The target is sarcosine oxidase subunit gamma from Paracoccaceae.

Target sequence: MSYDVMISRQPISAIFDLKGPHTALQEWLGIAFPALPKQINQQITGDGVCLCHIGPDHWLLRAEILREEALKSALMPDRAPSEISIVQISDSLVFFTIEGPDAEQIMSIACPLDLHSTRFDQAFTSFSTAFGVKTLISRMERGFEIGVDASYANMVVDYLERASLGAVQ

Starting binder sequence: SGLKASIDRALAKVEEYVGGDEDILDDIKEVYEKAEEGDSKEVMDLLEDILRKMKKMPPGDNRKNEREATKQLLMLKQLVEEKMAQ

Computed backbone of the complex, before any changes:
């Protein structure tokens, strides 16, 4: 039995890992960036920059890859106060989209997280376990976007393709 | 000129990333030929084909080279688009 989904690798993007107290990070970012989300799993997008709250004192900043150098210059990672950490990790994560009528079925095979729309809407991103590894999961209109460490990306894409063909229990 | 230098940089980075992938290397040869002919529309089409084919390569195997190749290709695309609009 094959599932009605399309699995697509996303273009590499500019990604920065942000850690530290919300107040310190918000002060450092200033008004040049979207508001730093306060709720865990919340994301806020503005001017092509997405800030995702993925855990306690932990956010990701994502944007198109060509903005990487300008964003690095604006974030000034080497000059940040000692209580916050800003690290460029653009080559560390690989993103895929899983779209189609059976997208929830595919995700339910790999992920224990409750993905029903009443608890997991489009304004949310979750950094949870799927495929046996840490996976960033966001809801899309027609499915999900997932992000995994590059070292697991080949395993994850193989798993997703096999699952879409009904070859995984 | 700025365009030729950008083509050289982008395609060198693509070759470094894709290695011996003959399908993509053939597209690279064609980019040089069409750029010499001044066919900016065909150059754009070829660059889009290269980007599409790169996304079908194994996703975890060479991320640093993939990042650099992708950045140079996108910068080249922008330059070609700007010249087409003039």

Nothing was tested at the bench; all structures and effects on binding are a model's predictions.

## Candidate 1: position 59

The first mutation put valine in place of Pro59, a binder loop residue that lay against the target's Arg9, Phe96, Ala153, Asn154 and Val157. This candidate was predicted to bind better than the starting design and became the reference, the design that later mutations were built on and compared with.

Val59 touched the target's Arg9, Val94 and Ala153, and its backbone hydrogen-bonded to Asn154, while the binder's Gly60 and Asp61 lost their bonds to that residue. Unlike proline, valine has a backbone NH and no ring restricting it, which may have let the loop settle more favorably.

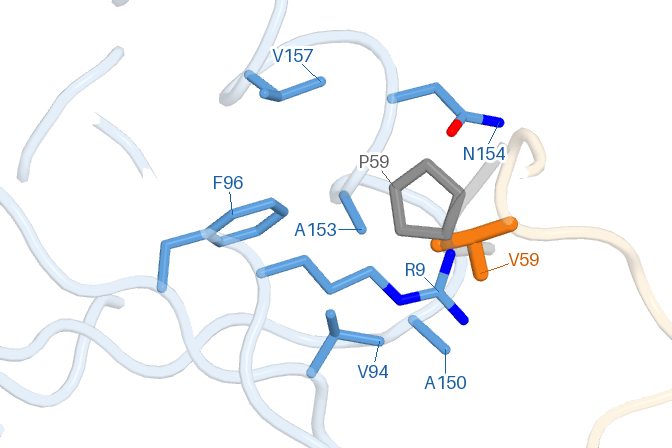
Valine (orange) in place of Pro59 (gray), with target residues in blue, including Arg9, Val94, Ala153 and Asn154. In every panel, a dashed line is a polar contact in that particular model; some don't hold up in repeat predictions, and the text doesn't count them.

## Candidate 2: position 55

Next came arginine in place of Lys55, in the binder's third helix, where lysine rested on the target's Gln10 and Pro11. By the model, the candidate was more likely to bind, and it became the reference, carrying both Val59 and Arg55 forward.

Arginine met the same two residues. Its broad, flat guanidinium group may cover this target loop better, but the contacts alone did not explain the gain.

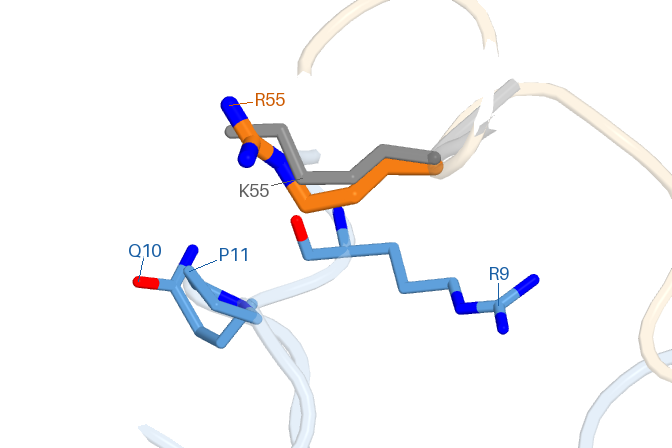
Arginine in place of Lys55, beside the target's Arg9, Gln10 and Pro11.

## Candidate 3: position 74

This candidate had tryptophan in place of Leu74, which sat in the binder's fourth helix against the target's Leu66. Predicted binding was worse, and leucine stayed.

Tryptophan still reached Leu66, but the binder's Lys71 lost its contact there. The bulky ring probably disturbed its neighbor while finding no new partner.

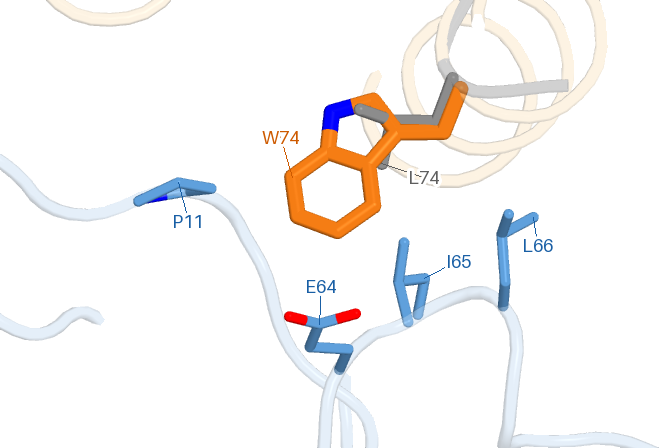
Tryptophan in place of Leu74, near the target's Ile65 and Leu66.

## Candidate 4: position 6

Alanine went in place of Ser6, a residue of the binder's first helix with no lasting target contact. The model rated binding about the same, so the reference stood.

Alanine made no steady contact either. It generally favors helices, but that brought no evident benefit here.

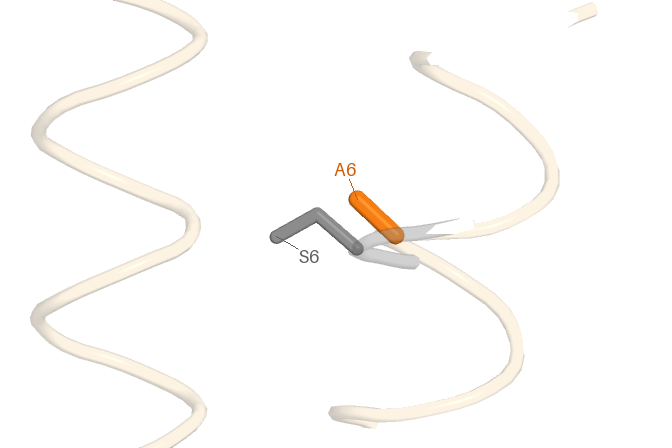
Alanine in place of Ser6, with no target residue close enough to show.

## Candidate 5: position 71

The mutation was leucine in place of Lys71. From the fourth helix, this lysine leaned on the target's Ile65, Leu66 and Glu68 and formed salt bridges with Glu68 and Glu69. The candidate was less likely to bind, by the model, and was set aside.

Leucine kept the contacts with Ile65 and Leu66 but could form neither salt bridge. Lysine seems to do two jobs here: its carbon chain covers the hydrophobic residues while its charged tip reaches the acidic ones.

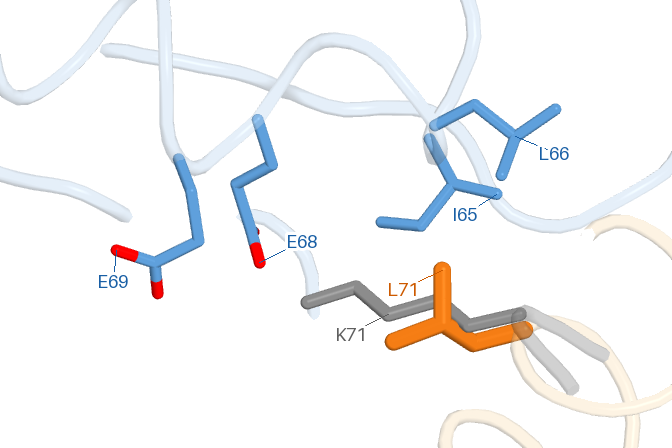
Leucine in place of Lys71, facing the target's Ile65, Leu66, Glu68 and Glu69.

## Candidate 6: position 63

Here tryptophan stood in place of Arg63, also in the fourth helix. Arginine touched the target's Ile12 and Asp91 and hydrogen-bonded to the backbones of Asp91 and Leu93, while lying near the like-charged Arg9. The candidate was predicted to bind far worse and was dropped.

Tryptophan contacted the target's Ile12, Val94 and Ala150 and kept the Asp91 bond, but missed Leu93. The binder's Arg67 also traded its salt bridges for backbone hydrogen bonds to the target's Ser13 and Ser90. The added hydrophobic contact apparently could not repay the disrupted polar network.

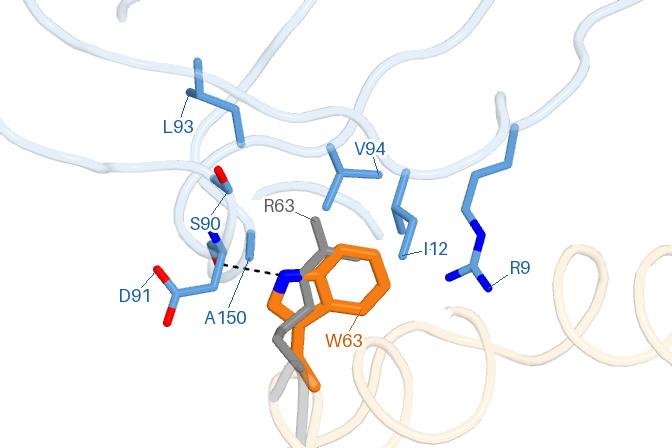
Tryptophan in place of Arg63, among the target's Ile12, Asp91, Leu93, Val94 and Ala150.

## Candidate 7: position 21

Asparagine was tried in place of Asp21, a binder loop residue with no steady hold on the target. Predicted binding was essentially unchanged, and aspartate remained.

Asparagine found no partner either, so the lost charge probably lay too far from the interface to matter.

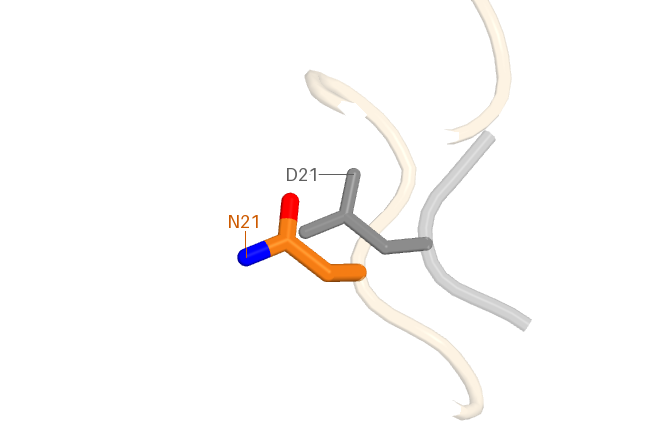
Asparagine in place of Asp21, with no target residue nearby.

## Candidate 8: position 75

This mutation placed glutamate in place of Met75, a fourth-helix residue touching the target's Leu66. The candidate was about as likely to bind as the reference, by the model, and was not kept.

Glutamate preserved the contact. Its carbon stem may have sufficed, with the charged end left in water.

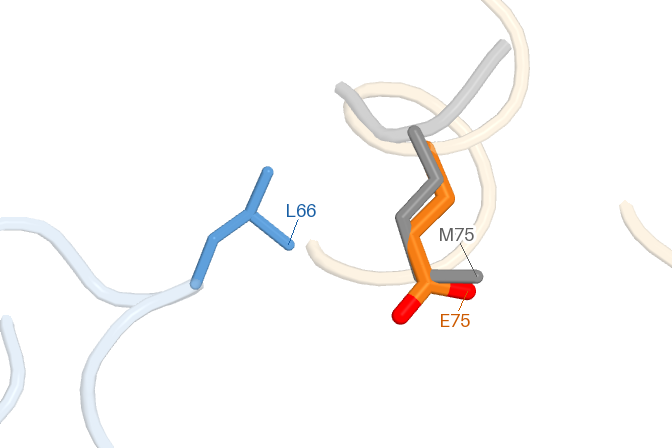
Glutamate in place of Met75, next to the target's Leu66.

## Candidate 9: position 67

The fourth helix received lysine in place of Arg67, which lay across the target's Ile12, Ile65 and Asp91 and formed salt bridges with Glu68 and Asp91. The model saw no clear difference in binding, so arginine stayed.

Lysine retained all these interactions and also rested against the target's Glu68. Either long, positive side chain seemed able to span the two acids.

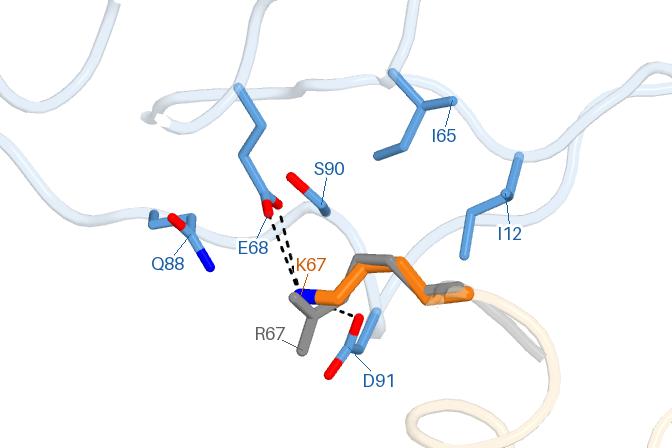
Lysine in place of Arg67, near the target's Ile12, Ile65, Glu68 and Asp91.

## Candidate 10: position 66

Glycine was put in place of Glu66, whose carboxylate reached from the binder's fourth helix to form a salt bridge with the target's Arg9. The candidate was predicted to bind worse, leaving the reference as it was.

Glycine held no target contact. The binder's Val59 also came away from Arg9, and its Arg63 shifted from Ile12 to Ala150. Losing the salt bridge was the likely cause, perhaps compounded by glycine's tendency to loosen helices.

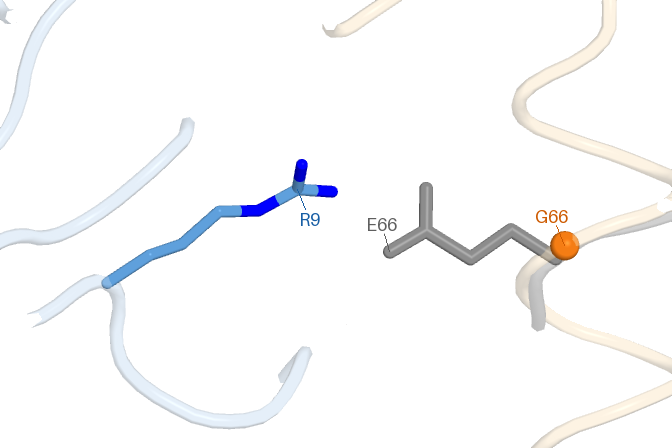
Glycine in place of Glu66, opposite the target's Arg9.

## Candidate 11: position 66

The same site then took isoleucine in place of Glu66, the binder's charged partner for the target's Arg9. By the model, binding became less likely, and glutamate was retained.

Isoleucine found the target's Ile12, while the binder's Val59 left Arg9 and Val94 for Ala150. A hydrophobic contact apparently could not substitute for the charge pair, which suggests that glycine's flexibility was not the whole problem.

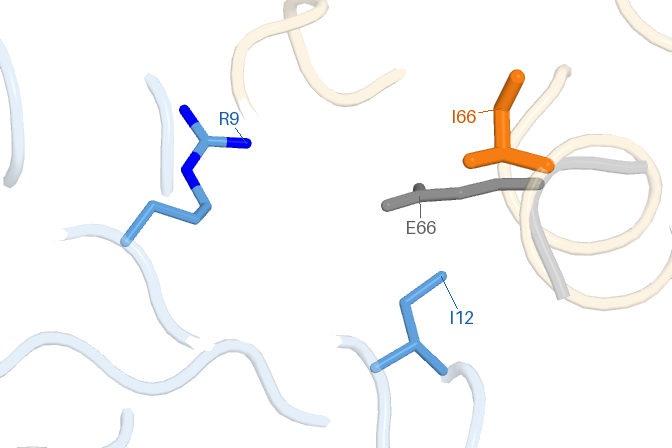
Isoleucine in place of Glu66, near the target's Arg9 and Ile12.

## Candidate 12: position 66

This candidate carried tryptophan in place of Glu66, again replacing the acid paired with the target's Arg9. Predicted binding was far worse, and the mutation was discarded.

Tryptophan made no steady target contact. The binder's Met57 lost its backbone hydrogen bond to Arg9, and Val59 lost Arg9 and Val94. All three replacements thus broke both the salt bridge and Val59's contact with Arg9, suggesting that glutamate holds Arg9 in position for the binder's loop. Tryptophan's bulk may have added to the damage.

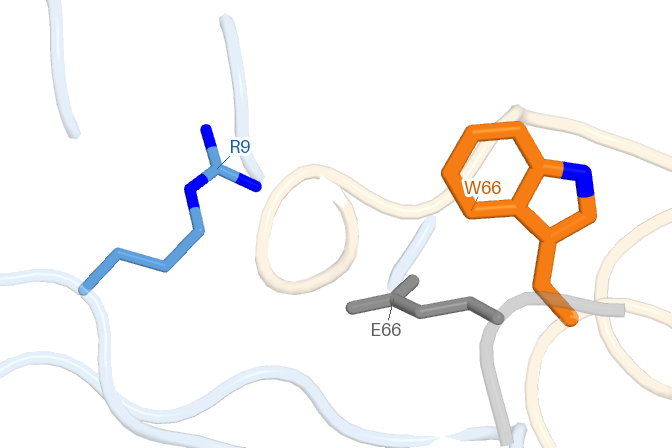
Tryptophan in place of Glu66, opposite the target's Arg9.

## Candidate 13: position 36

In the binder's second helix, aspartate went in place of Glu36, which had no regular contact with the target. The model judged the candidate about equally likely to bind, and the reference held.

The shorter acid kept the charge and likewise stayed clear of the target, probably leaving the interface undisturbed.

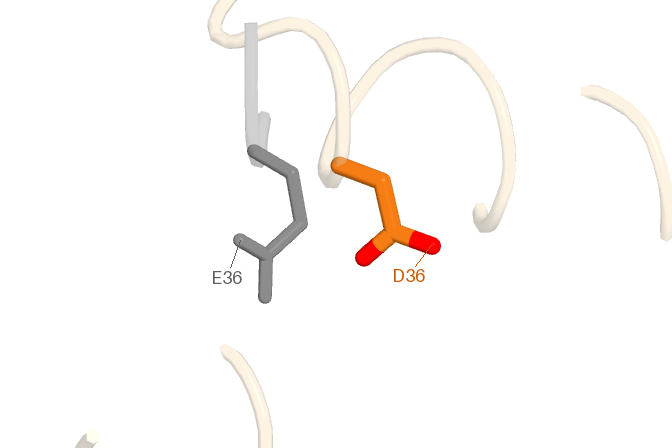
Aspartate in place of Glu36, with no target residue within range.

## Candidate 14: position 64

The mutation was arginine in place of Lys64, a fourth-helix residue that only grazed the target's Asp91. Binding was predicted to be much the same, so lysine remained.

Arginine's contact was just as slight. Being near an opposite charge apparently offered little without a steady pairing.

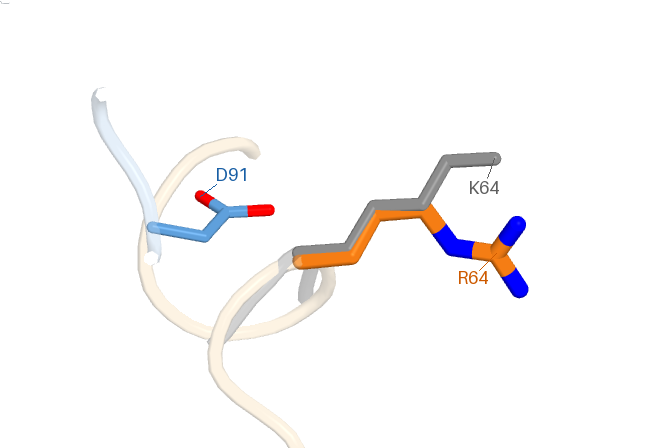
Arginine in place of Lys64, near the target's Asp91.

## Candidate 15: position 78

Glutamate was introduced in place of Gln78, which touched the target's Leu66 from far along the fourth helix. Predicted binding hardly moved, and glutamine stayed.

The similarly shaped glutamate kept that contact, suggesting that charge mattered little at this edge of the interface.

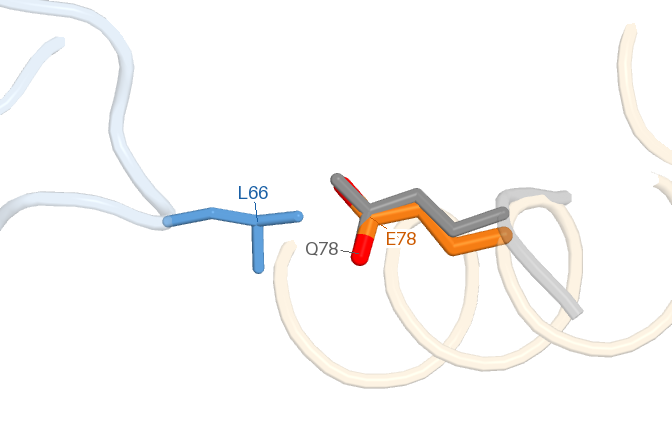
Glutamate in place of Gln78, beside the target's Leu66.

## Candidate 16: position 63

This candidate had asparagine in place of Arg63, the residue that touched the target's Ile12 and Asp91 and bonded to the Asp91 and Leu93 backbones. It was far less likely to bind, by the model, and was not carried forward.

Asparagine engaged only Asp91. The binder's Met57 also lost its bond to the target's Arg9, and Thr70 its contact with Ile12. Both asparagine and tryptophan lacked the positive charge and the Leu93 bond, so arginine's combination of reach, charge and multiple hydrogen-bond donors probably mattered.

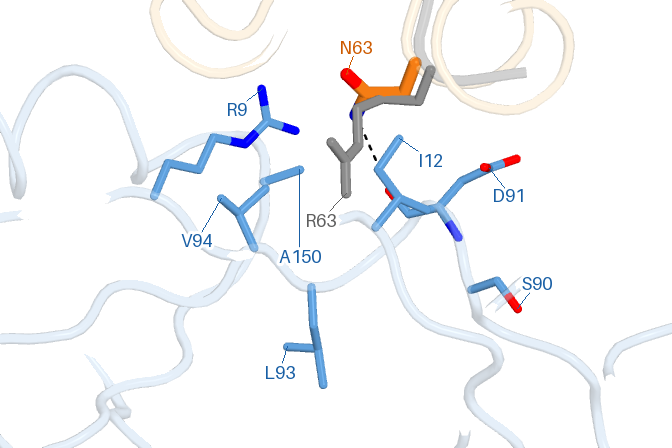
Asparagine in place of Arg63, near the target's Ile12, Asp91 and Leu93.

## What the predictions favor

The best design overall was candidate 2, with valine in place of Pro59 and arginine in place of Lys55. It was predicted to bind better than the start, and its interface was modelled with confidence.

Final sequence: SGLKASIDRALAKVEEYVGGDEDILDDIKEVYEKAEEGDSKEVMDLLEDILRKMRKMPVGDNRKNEREATKQLLMLKQLVEEKMAQ

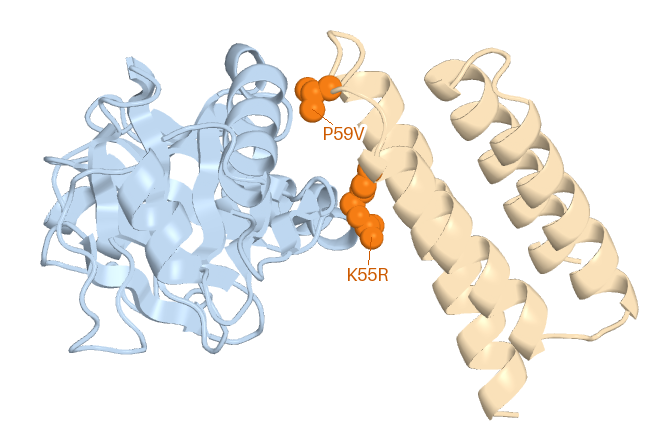
The final complex, with the target in pale blue, the binder in pale orange and the mutated side chains as orange spheres.

The predictions favor a binder whose fourth helix carries well-placed charges: arginine at 63 for the target's Asp91 and Leu93 backbones, glutamate at 66 for Arg9, arginine or lysine at 67 for Glu68 and Asp91, and lysine at 71 for Glu68 and Glu69. Beside that helix, they favor valine over proline at 59, against the target's Arg9, Val94 and Ala153, and arginine over lysine at 55, against Gln10 and Pro11.

Near the target's Leu66, the model preferred leucine to tryptophan at binder position 74 and tolerated glutamate at 75 or 78. The mutations at 6, 21, 36 and 64 made little predicted difference. The changes to avoid, by these predictions, are neutral side chains at 63, 66 or 71 and bulky tryptophan at 63, 66 or 74.